A tyrosine sits in a strand of YqfC, a sporulation protein from Bacillota, with leucines and acidic loop residues around it. An antibody Fv was modelled against this surface and altered step by step, each variant being compared with the best design so far, the parent sequence. Every structure and binding outcome here was computed rather than measured.

Target sequence: MDLRRGVSEALDLPKEIMLDLPLISLMGREEITIENHKGILTYGEESIRIGTKAGTLCIRGEDLGLKQLTTDVLVITGKVVALEFLT

Starting Fv: VH: QVQLVQSGAEVKKPGASVKVSCKASGYTFNDYMMNWVRQATGQGLEWMGGMFVGFGLTGYAQKFQGRVTMTTNTAISTAYMELSSLRSEDTAVYYCVRGANSINPAARKNRTSPWGQGTLVTVSS VL: QSVLTQPPSASGTPGQRVTISCSGSSSNSDLEDVSWYQQLPGTAPKLLIYSKNKRASGVPDRFSGSKSGTSASLAIGGLQSEDEADYYCAALDPSERLGSVFGGGTRLTVL

Backbone model:
Amino acid sequence: MDLRRGVSEALDLPKEIMLDLPLISLMGREEITIENHKGILTYGEESIRIGTKAGTLCIRGEDLGLKQLTTDVLVITGKVVALEFLT
Amino acid sequence: QVQLVQSGAEVKKPGASVKVSCKASGYTFNDYMMNWVRQATGQGLEWMGGMFVGFGLTGYAQKFQGRVTMTTNTAISTAYMELSSLRSEDTAVYYCVRGANSINPAARKNRTSPWGQGTLVTVSS
Amino acid sequence: QSVLTQPPSASGTPGQRVTISCSGSSSNSDLEDVSWYQQLPGTAPKLLIYSKNKRASGVPDRFSGSKSGTSASLAIGGLQSEDEADYYCAALDPSERLGSVFGGGTRLTVL
């Protein structure tokens, strides 16, 4: 259904909010914020996997840690090396 | 001093339940994961499940799904593991284990992963 | 379900260097966030290595970790009699929510 996409563009709202897609923001390589997440799947110091509507997001890095988890927002700190959507 | 102090040994019959407690001290309880690991006599370590305490997020090993429940009382910094429908093969020492990673980056510099002293659960008729 | 394979035993003499392996099986296990634990007889395990190659606080430098592909290794240099213990690797198990898995353990004998 593309009605949500059309309404988002007409109202100048961010598409990721209207389509429930993850919004991923990186502050340098030290902090990554994921909005519209579907929760944490695995949690490690070199790898954290997060569910999203766009698939499983894998954050790889060093000394990773979870700073914040709310219904809408997930914040990871540490040295971010890579982001990868799995399957 | 970081400490994890577990409840005492228990003897149970098949079909019963056991609830093991783990009282934490010396660190910010909500900042870490708490895991439960068991070890049968003369055997290896087996991960049962874990909880991200501050967020209430829980995961269980599939082998224990439907039989295990992990909870906390954050007011008294205590984690609990309850295992139901006990069988003789559940006879083991049960450990609580604090994860090494904190949500506070400053606390990550001195990495340790403390283990409780273990709780022997014996299941026999 | 993920499986980590370790040799059931290893041995060495004082002063030698010993290596204990940990490999992912043909299952879908990934060796992400590999850690190593030492369990002395009659005690709870103790963390030695986290994040594949970083020593936990208070662990001597003669303990080191490494990873190559789906295989991880714990090396113990300058072997001492007090190193006689069981050693376990552990890794994330992506097949389970918040999942972890231990290797079967390696009993190290110091001759």

Numbering runs sequentially along each chain, without an antibody numbering scheme. At the start, heavy-chain M33 and F52 rested on that tyrosine, target Y43, while heavy-chain F55 covered target L66, Q68 and L69. Heavy-chain R111 paired with target E45 and D63, and the light chain lay along the target from L41 to R49.

The first step, light-chain K52Y in CDR-L2, gave a variant predicted to bind far more weakly than the parent sequence. The lysine had formed a salt bridge with target E46, which a neutral tyrosine cannot do. The variant could not be placed reliably on the target, so the lost charge is only a plausible cause.

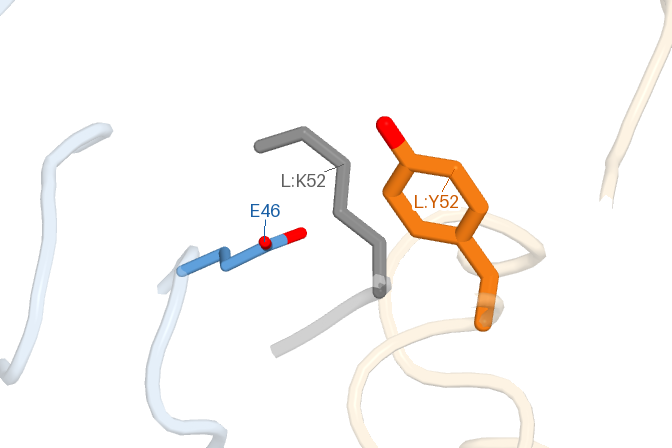
Light-chain K52Y beside target E46, with the old side chain gray, the new one orange and target residues blue. Here and below, any dashes link polar atoms that lie close in one sampled model; the discussion ignores those that don't recur across predictions.

For predicted binding, light-chain L98M in CDR-L3 was strongly detrimental. The leucine had shared a backbone hydrogen bond with target L41, and no dependable bound arrangement emerged with methionine. Methionine has the same backbone groups, so that bond alone does not explain the loss.

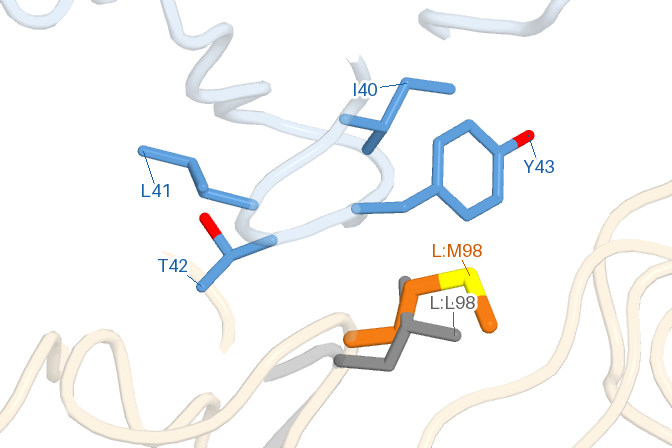
Light-chain L98M with target I40, L41, T42 and Y43.

Upon light-chain S51F, the complex was expected to form much less readily. This CDR-L2 serine had hydrogen-bonded to target E45 and lain against E46. The variant's position was uncertain, but a bulky ring with no hydroxyl is probably a poor neighbor for these carboxylates.

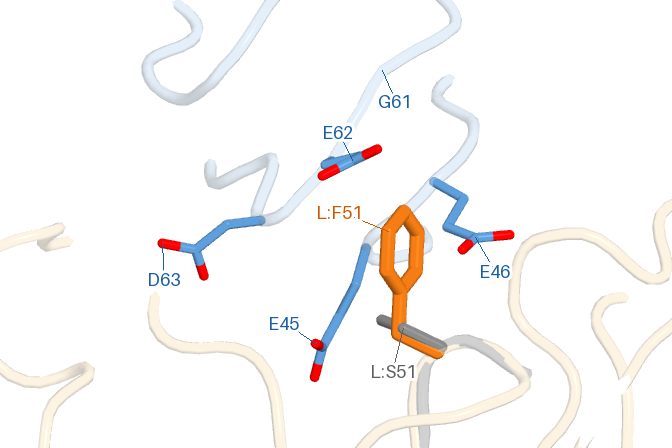
Light-chain S51F, laid onto the earlier pose, near target E45, E46 and D63.

Heavy-chain A106E, in CDR-H3, brought a predicted gain in complex formation. Neither alanine nor glutamate touched the target consistently, so the contacts offer no explanation. The replacement entered the parent sequence.

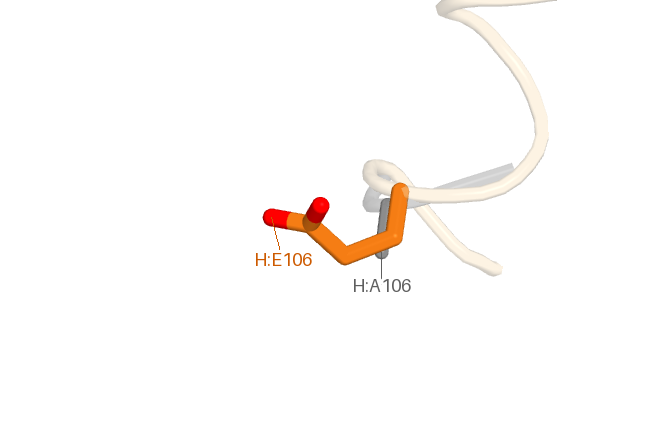
Heavy-chain A106E, with no target residue close enough to draw.

With light-chain L98F, the binder fell far short of the parent sequence in computed binding. The backbone bond to target L41 survived, but the Fv shifted on the target. Together with the methionine result, this suggests that leucine's branched shape helps seat the loop.

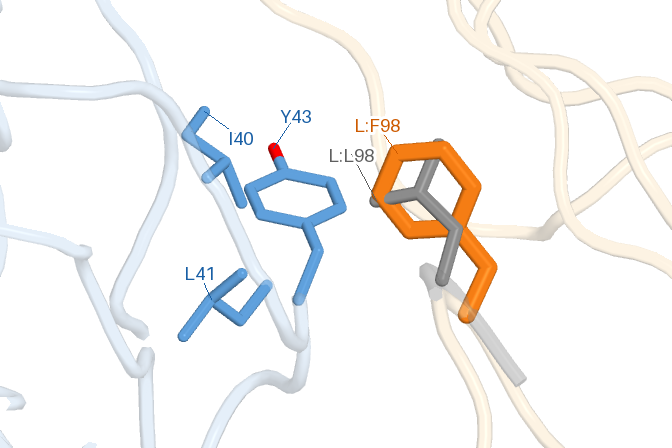
Light-chain L98F with target I40, L41 and Y43.

The heavy-chain F55L + light-chain L98F variant was predicted to be a much weaker binder. In the parent sequence, the CDR-H2 phenylalanine covered target L66, Q68 and L69, and the light-chain leucine bonded to target L41. The variant found no convincing placement. Since L98F had already cost heavily alone, the effect of F55L remained unknown.

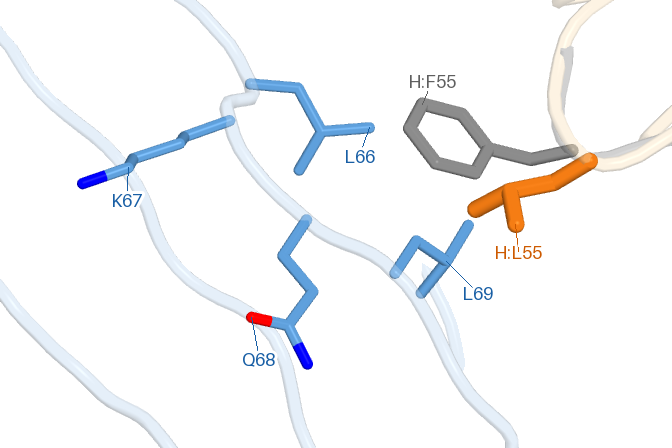
Heavy-chain F55L, laid onto the earlier pose, with target L66, K67, Q68 and L69.

As far as modelled binding went, light-chain L92Q in CDR-L3 was detrimental. Leucine had rested on target Y43 and G44, whereas glutamine lay against T42 and hydrogen-bonded to the Y43 backbone. The new bond apparently did not repay the lost nonpolar contact.

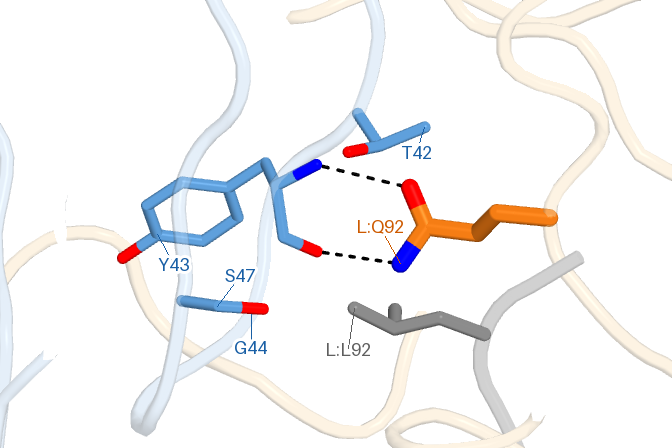
Light-chain L92Q among target T42, Y43, G44 and S47.

After heavy-chain A100V + light-chain K52R, the computed complex formed far less readily. The CDR-H3 valine only grazed target E45, where alanine had made no stable contact, and arginine kept the salt bridge to target E46. Elsewhere, light-chain L92 and P94 gained contacts, but light-chain E32 lost its hydrogen bond to target S47 and its salt bridges to R49 and R60. Those losses may explain the result, though neither replacement can be singled out.

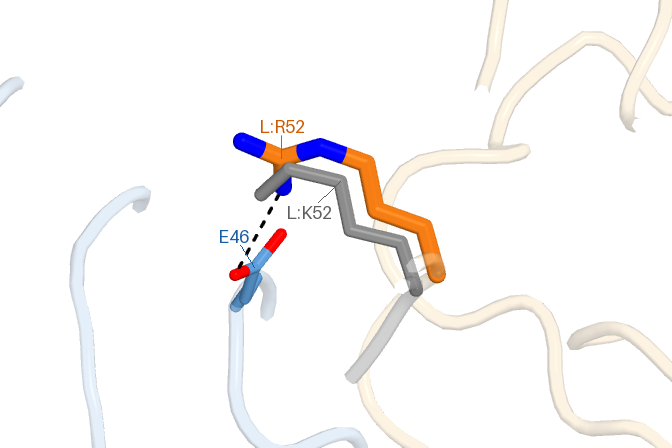
Light-chain K52R beside target E46.

Heavy-chain M33Q + L57Y produced a gain in predicted binding. In CDR-H1, glutamine gave up methionine's contact with target Y43. In CDR-H2, tyrosine kept leucine's contacts with target I40 and L69, reached G39 and hydrogen-bonded to the I40 backbone. A ring tipped with a hydroxyl plausibly suits this mix of nonpolar side chains and exposed backbone.

The Fv also shifted, bringing heavy-chain F52 onto target I40 and L69 and heavy-chain F55 onto K67, while some contacts elsewhere lapsed, including the bond from heavy-chain N101 to the target L64 backbone. Both replacements were carried forward, their separate contributions unresolved.

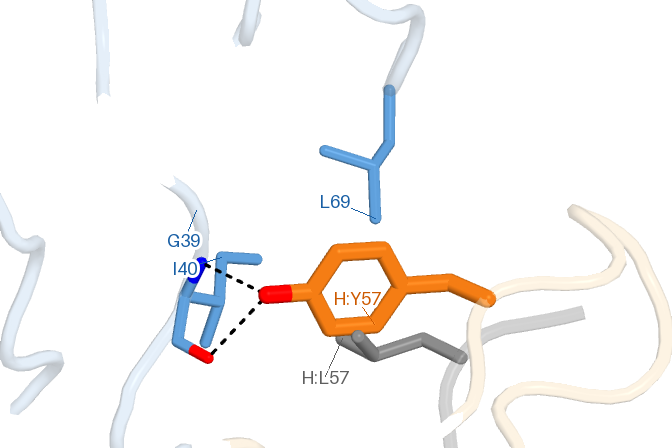
Heavy-chain L57Y with target G39, I40 and L69.

Light-chain R97G underperformed the parent sequence in the predictions. This CDR-L3 arginine had brushed the target from K38 to L41, while glycine brushed only L41. Some new contacts appeared, but heavy-chain F52 left target I40 and L69, and heavy-chain Y57 lost its packing on I40. Even a lightly touching side chain may help hold neighboring loops in place.

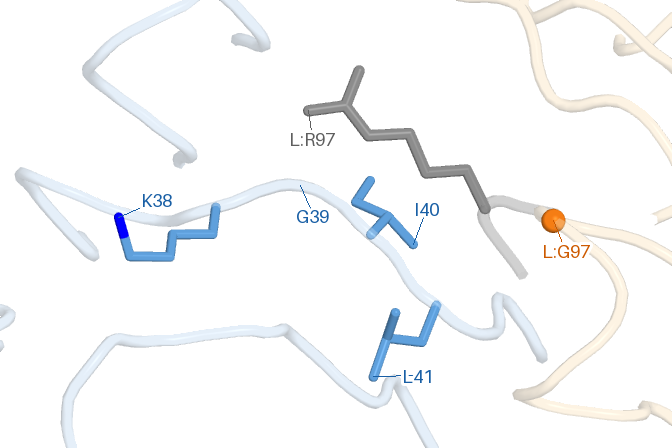
Light-chain R97G with target K38, G39, I40 and L41.

The heavy-chain I103S variant was a weaker predicted binder. This CDR-H3 isoleucine had lain against target Y43 and L66 and shared a backbone hydrogen bond with L66, which serine scarcely reached. Heavy-chain S102 took over that bond, but heavy-chain F52 and F55 lost contacts. Nonpolar bulk between the target's tyrosine and leucine seems to matter beyond the backbone pairing.

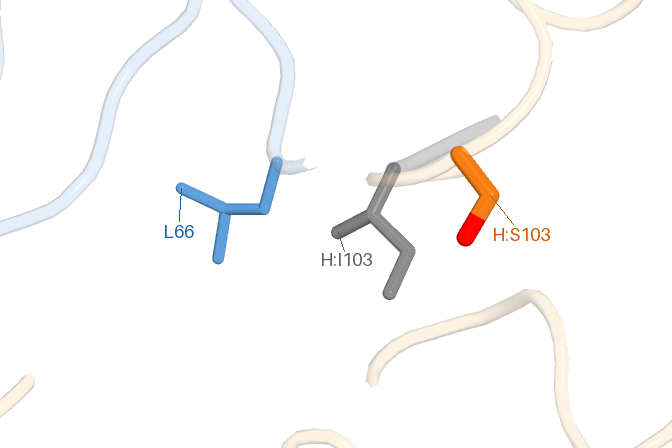
Heavy-chain I103S beside target L66, with the old binder laid onto the new pose.

For computed binding, heavy-chain N101T in CDR-H3 was beneficial. Asparagine had simply rested against target E45, while threonine kept that contact and added a hydrogen bond. Its short side chain probably presents a hydroxyl at a suitable distance from the carboxylate. T101 joined the parent sequence.

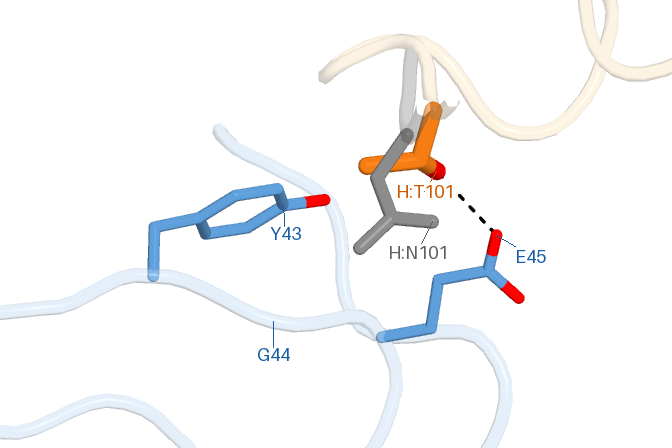
Heavy-chain N101T with target Y43, G44 and E45.

Upon heavy-chain T101R + P105L, the complex was predicted to form much less readily. Despite its positive charge, arginine lost threonine's hold on target E45 and instead bonded through its backbone to Y43. Leucine lost proline's contacts with target D63 and G65. Heavy-chain I103 also left target Y43, and new polar contacts elsewhere evidently did not compensate. Either replacement could have rearranged CDR-H3.

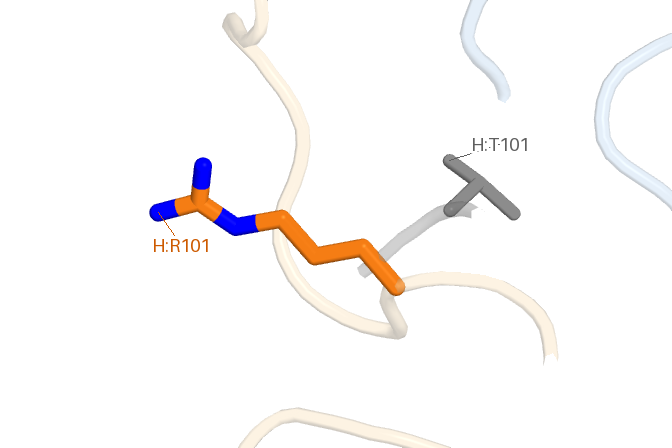
Heavy-chain T101R, with the old binder laid onto the new pose and no target residue close enough to draw.

Heavy-chain Y57K caused a large loss in expected binding. Tyrosine had covered target G39, I40 and L69 and bonded to the I40 backbone. The lysine variant had no trustworthy placement, but a flexible, charged side chain is probably ill suited to this largely nonpolar patch.

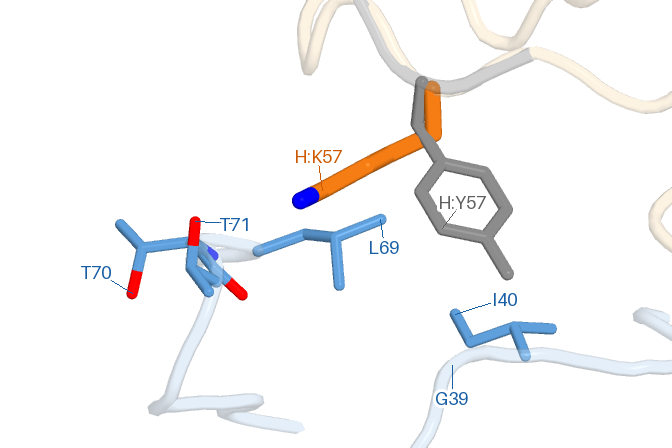
Heavy-chain Y57K, laid onto the earlier pose, near target G39, I40 and L69.

With light-chain G99D, the binder's computed performance fell well below that of the parent sequence. Both residues only skimmed target L41, although light-chain P94 lost its contact with target T42. So small a contact change hardly explains the outcome, and CDR-L3 may need the backbone freedom of glycine.

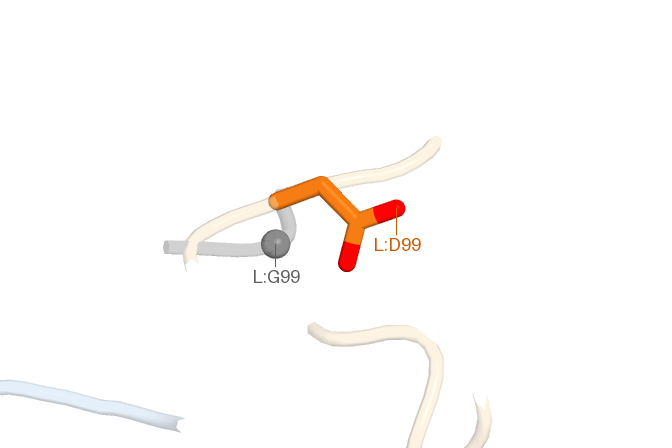
Light-chain G99D, with no target residue close enough to draw.

The heavy-chain Y57H + light-chain L92I variant was predicted to bind far more weakly. Histidine still touched target G39 and L69 but lost both the packing and the hydrogen bond at I40. Isoleucine, like leucine in the parent sequence, rested on target T42. Heavy-chain F52 also left target L69, and heavy-chain S102 lost its bond to Y43. The shorter ring is a reasonable suspect, but neither replacement was tested alone.

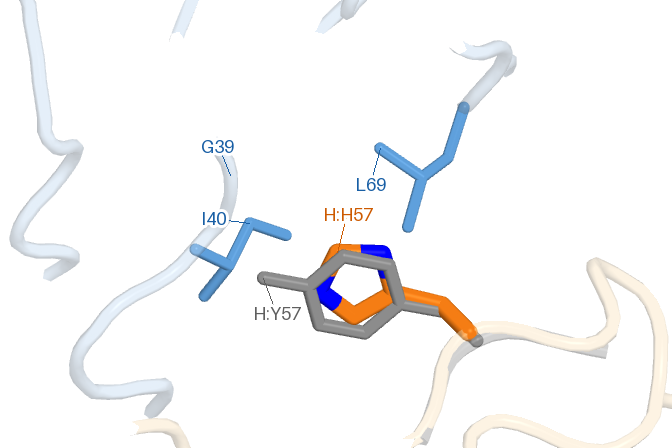
Heavy-chain Y57H with target G39, I40 and L69.

The best design overall carried heavy-chain M33Q + L57Y + N101T + A106E with an unchanged light chain. It was predicted to bind far better than the starting Fv, with a confidently modelled interface.

Final Fv: VH: QVQLVQSGAEVKKPGASVKVSCKASGYTFNDYQMNWVRQATGQGLEWMGGMFVGFGYTGYAQKFQGRVTMTTNTAISTAYMELSSLRSEDTAVYYCVRGATSINPEARKNRTSPWGQGTLVTVSS VL: QSVLTQPPSASGTPGQRVTISCSGSSSNSDLEDVSWYQQLPGTAPKLLIYSKNKRASGVPDRFSGSKSGTSASLAIGGLQSEDEADYYCAALDPSERLGSVFGGGTRLTVL

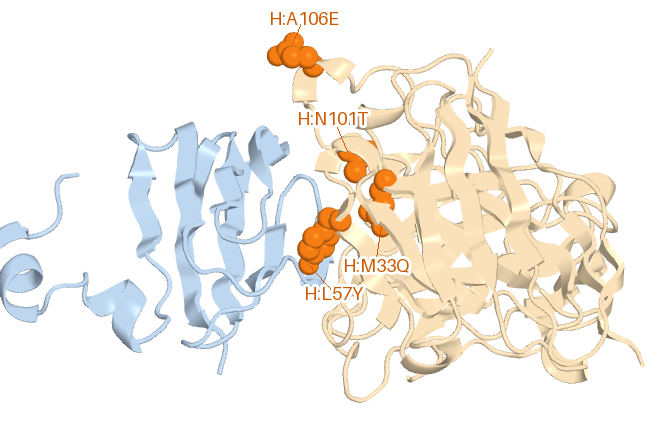
The whole final complex, with the target pale blue, the binder pale orange and side chains that differ from the start as orange spheres.

For this target, the predictions favor nonpolar cover over I40, Y43, L66 and L69. The aromatic heavy-chain F52, F55 and Y57 supply it together with I103, and Y57 also bonds to the target I40 backbone. At target E45 and D63, they favor a small hydrogen-bond donor at heavy-chain 101 alongside heavy-chain R108 and R111, with P105 resting nearby. Target R49 is met by acidic light-chain D30 and E32. Along target K38 to T42, the favored CDR-L3 keeps its leucines at 92 and 98, arginine at 97 and glycine at 99.

The predictions argue against aromatic rings at light-chain 51 and 52, lysine at heavy-chain 57, and polar substitutes for heavy-chain I103 or light-chain L92. An added hydrogen bond was favorable where the surrounding packing survived, and unrewarding where that packing was given up.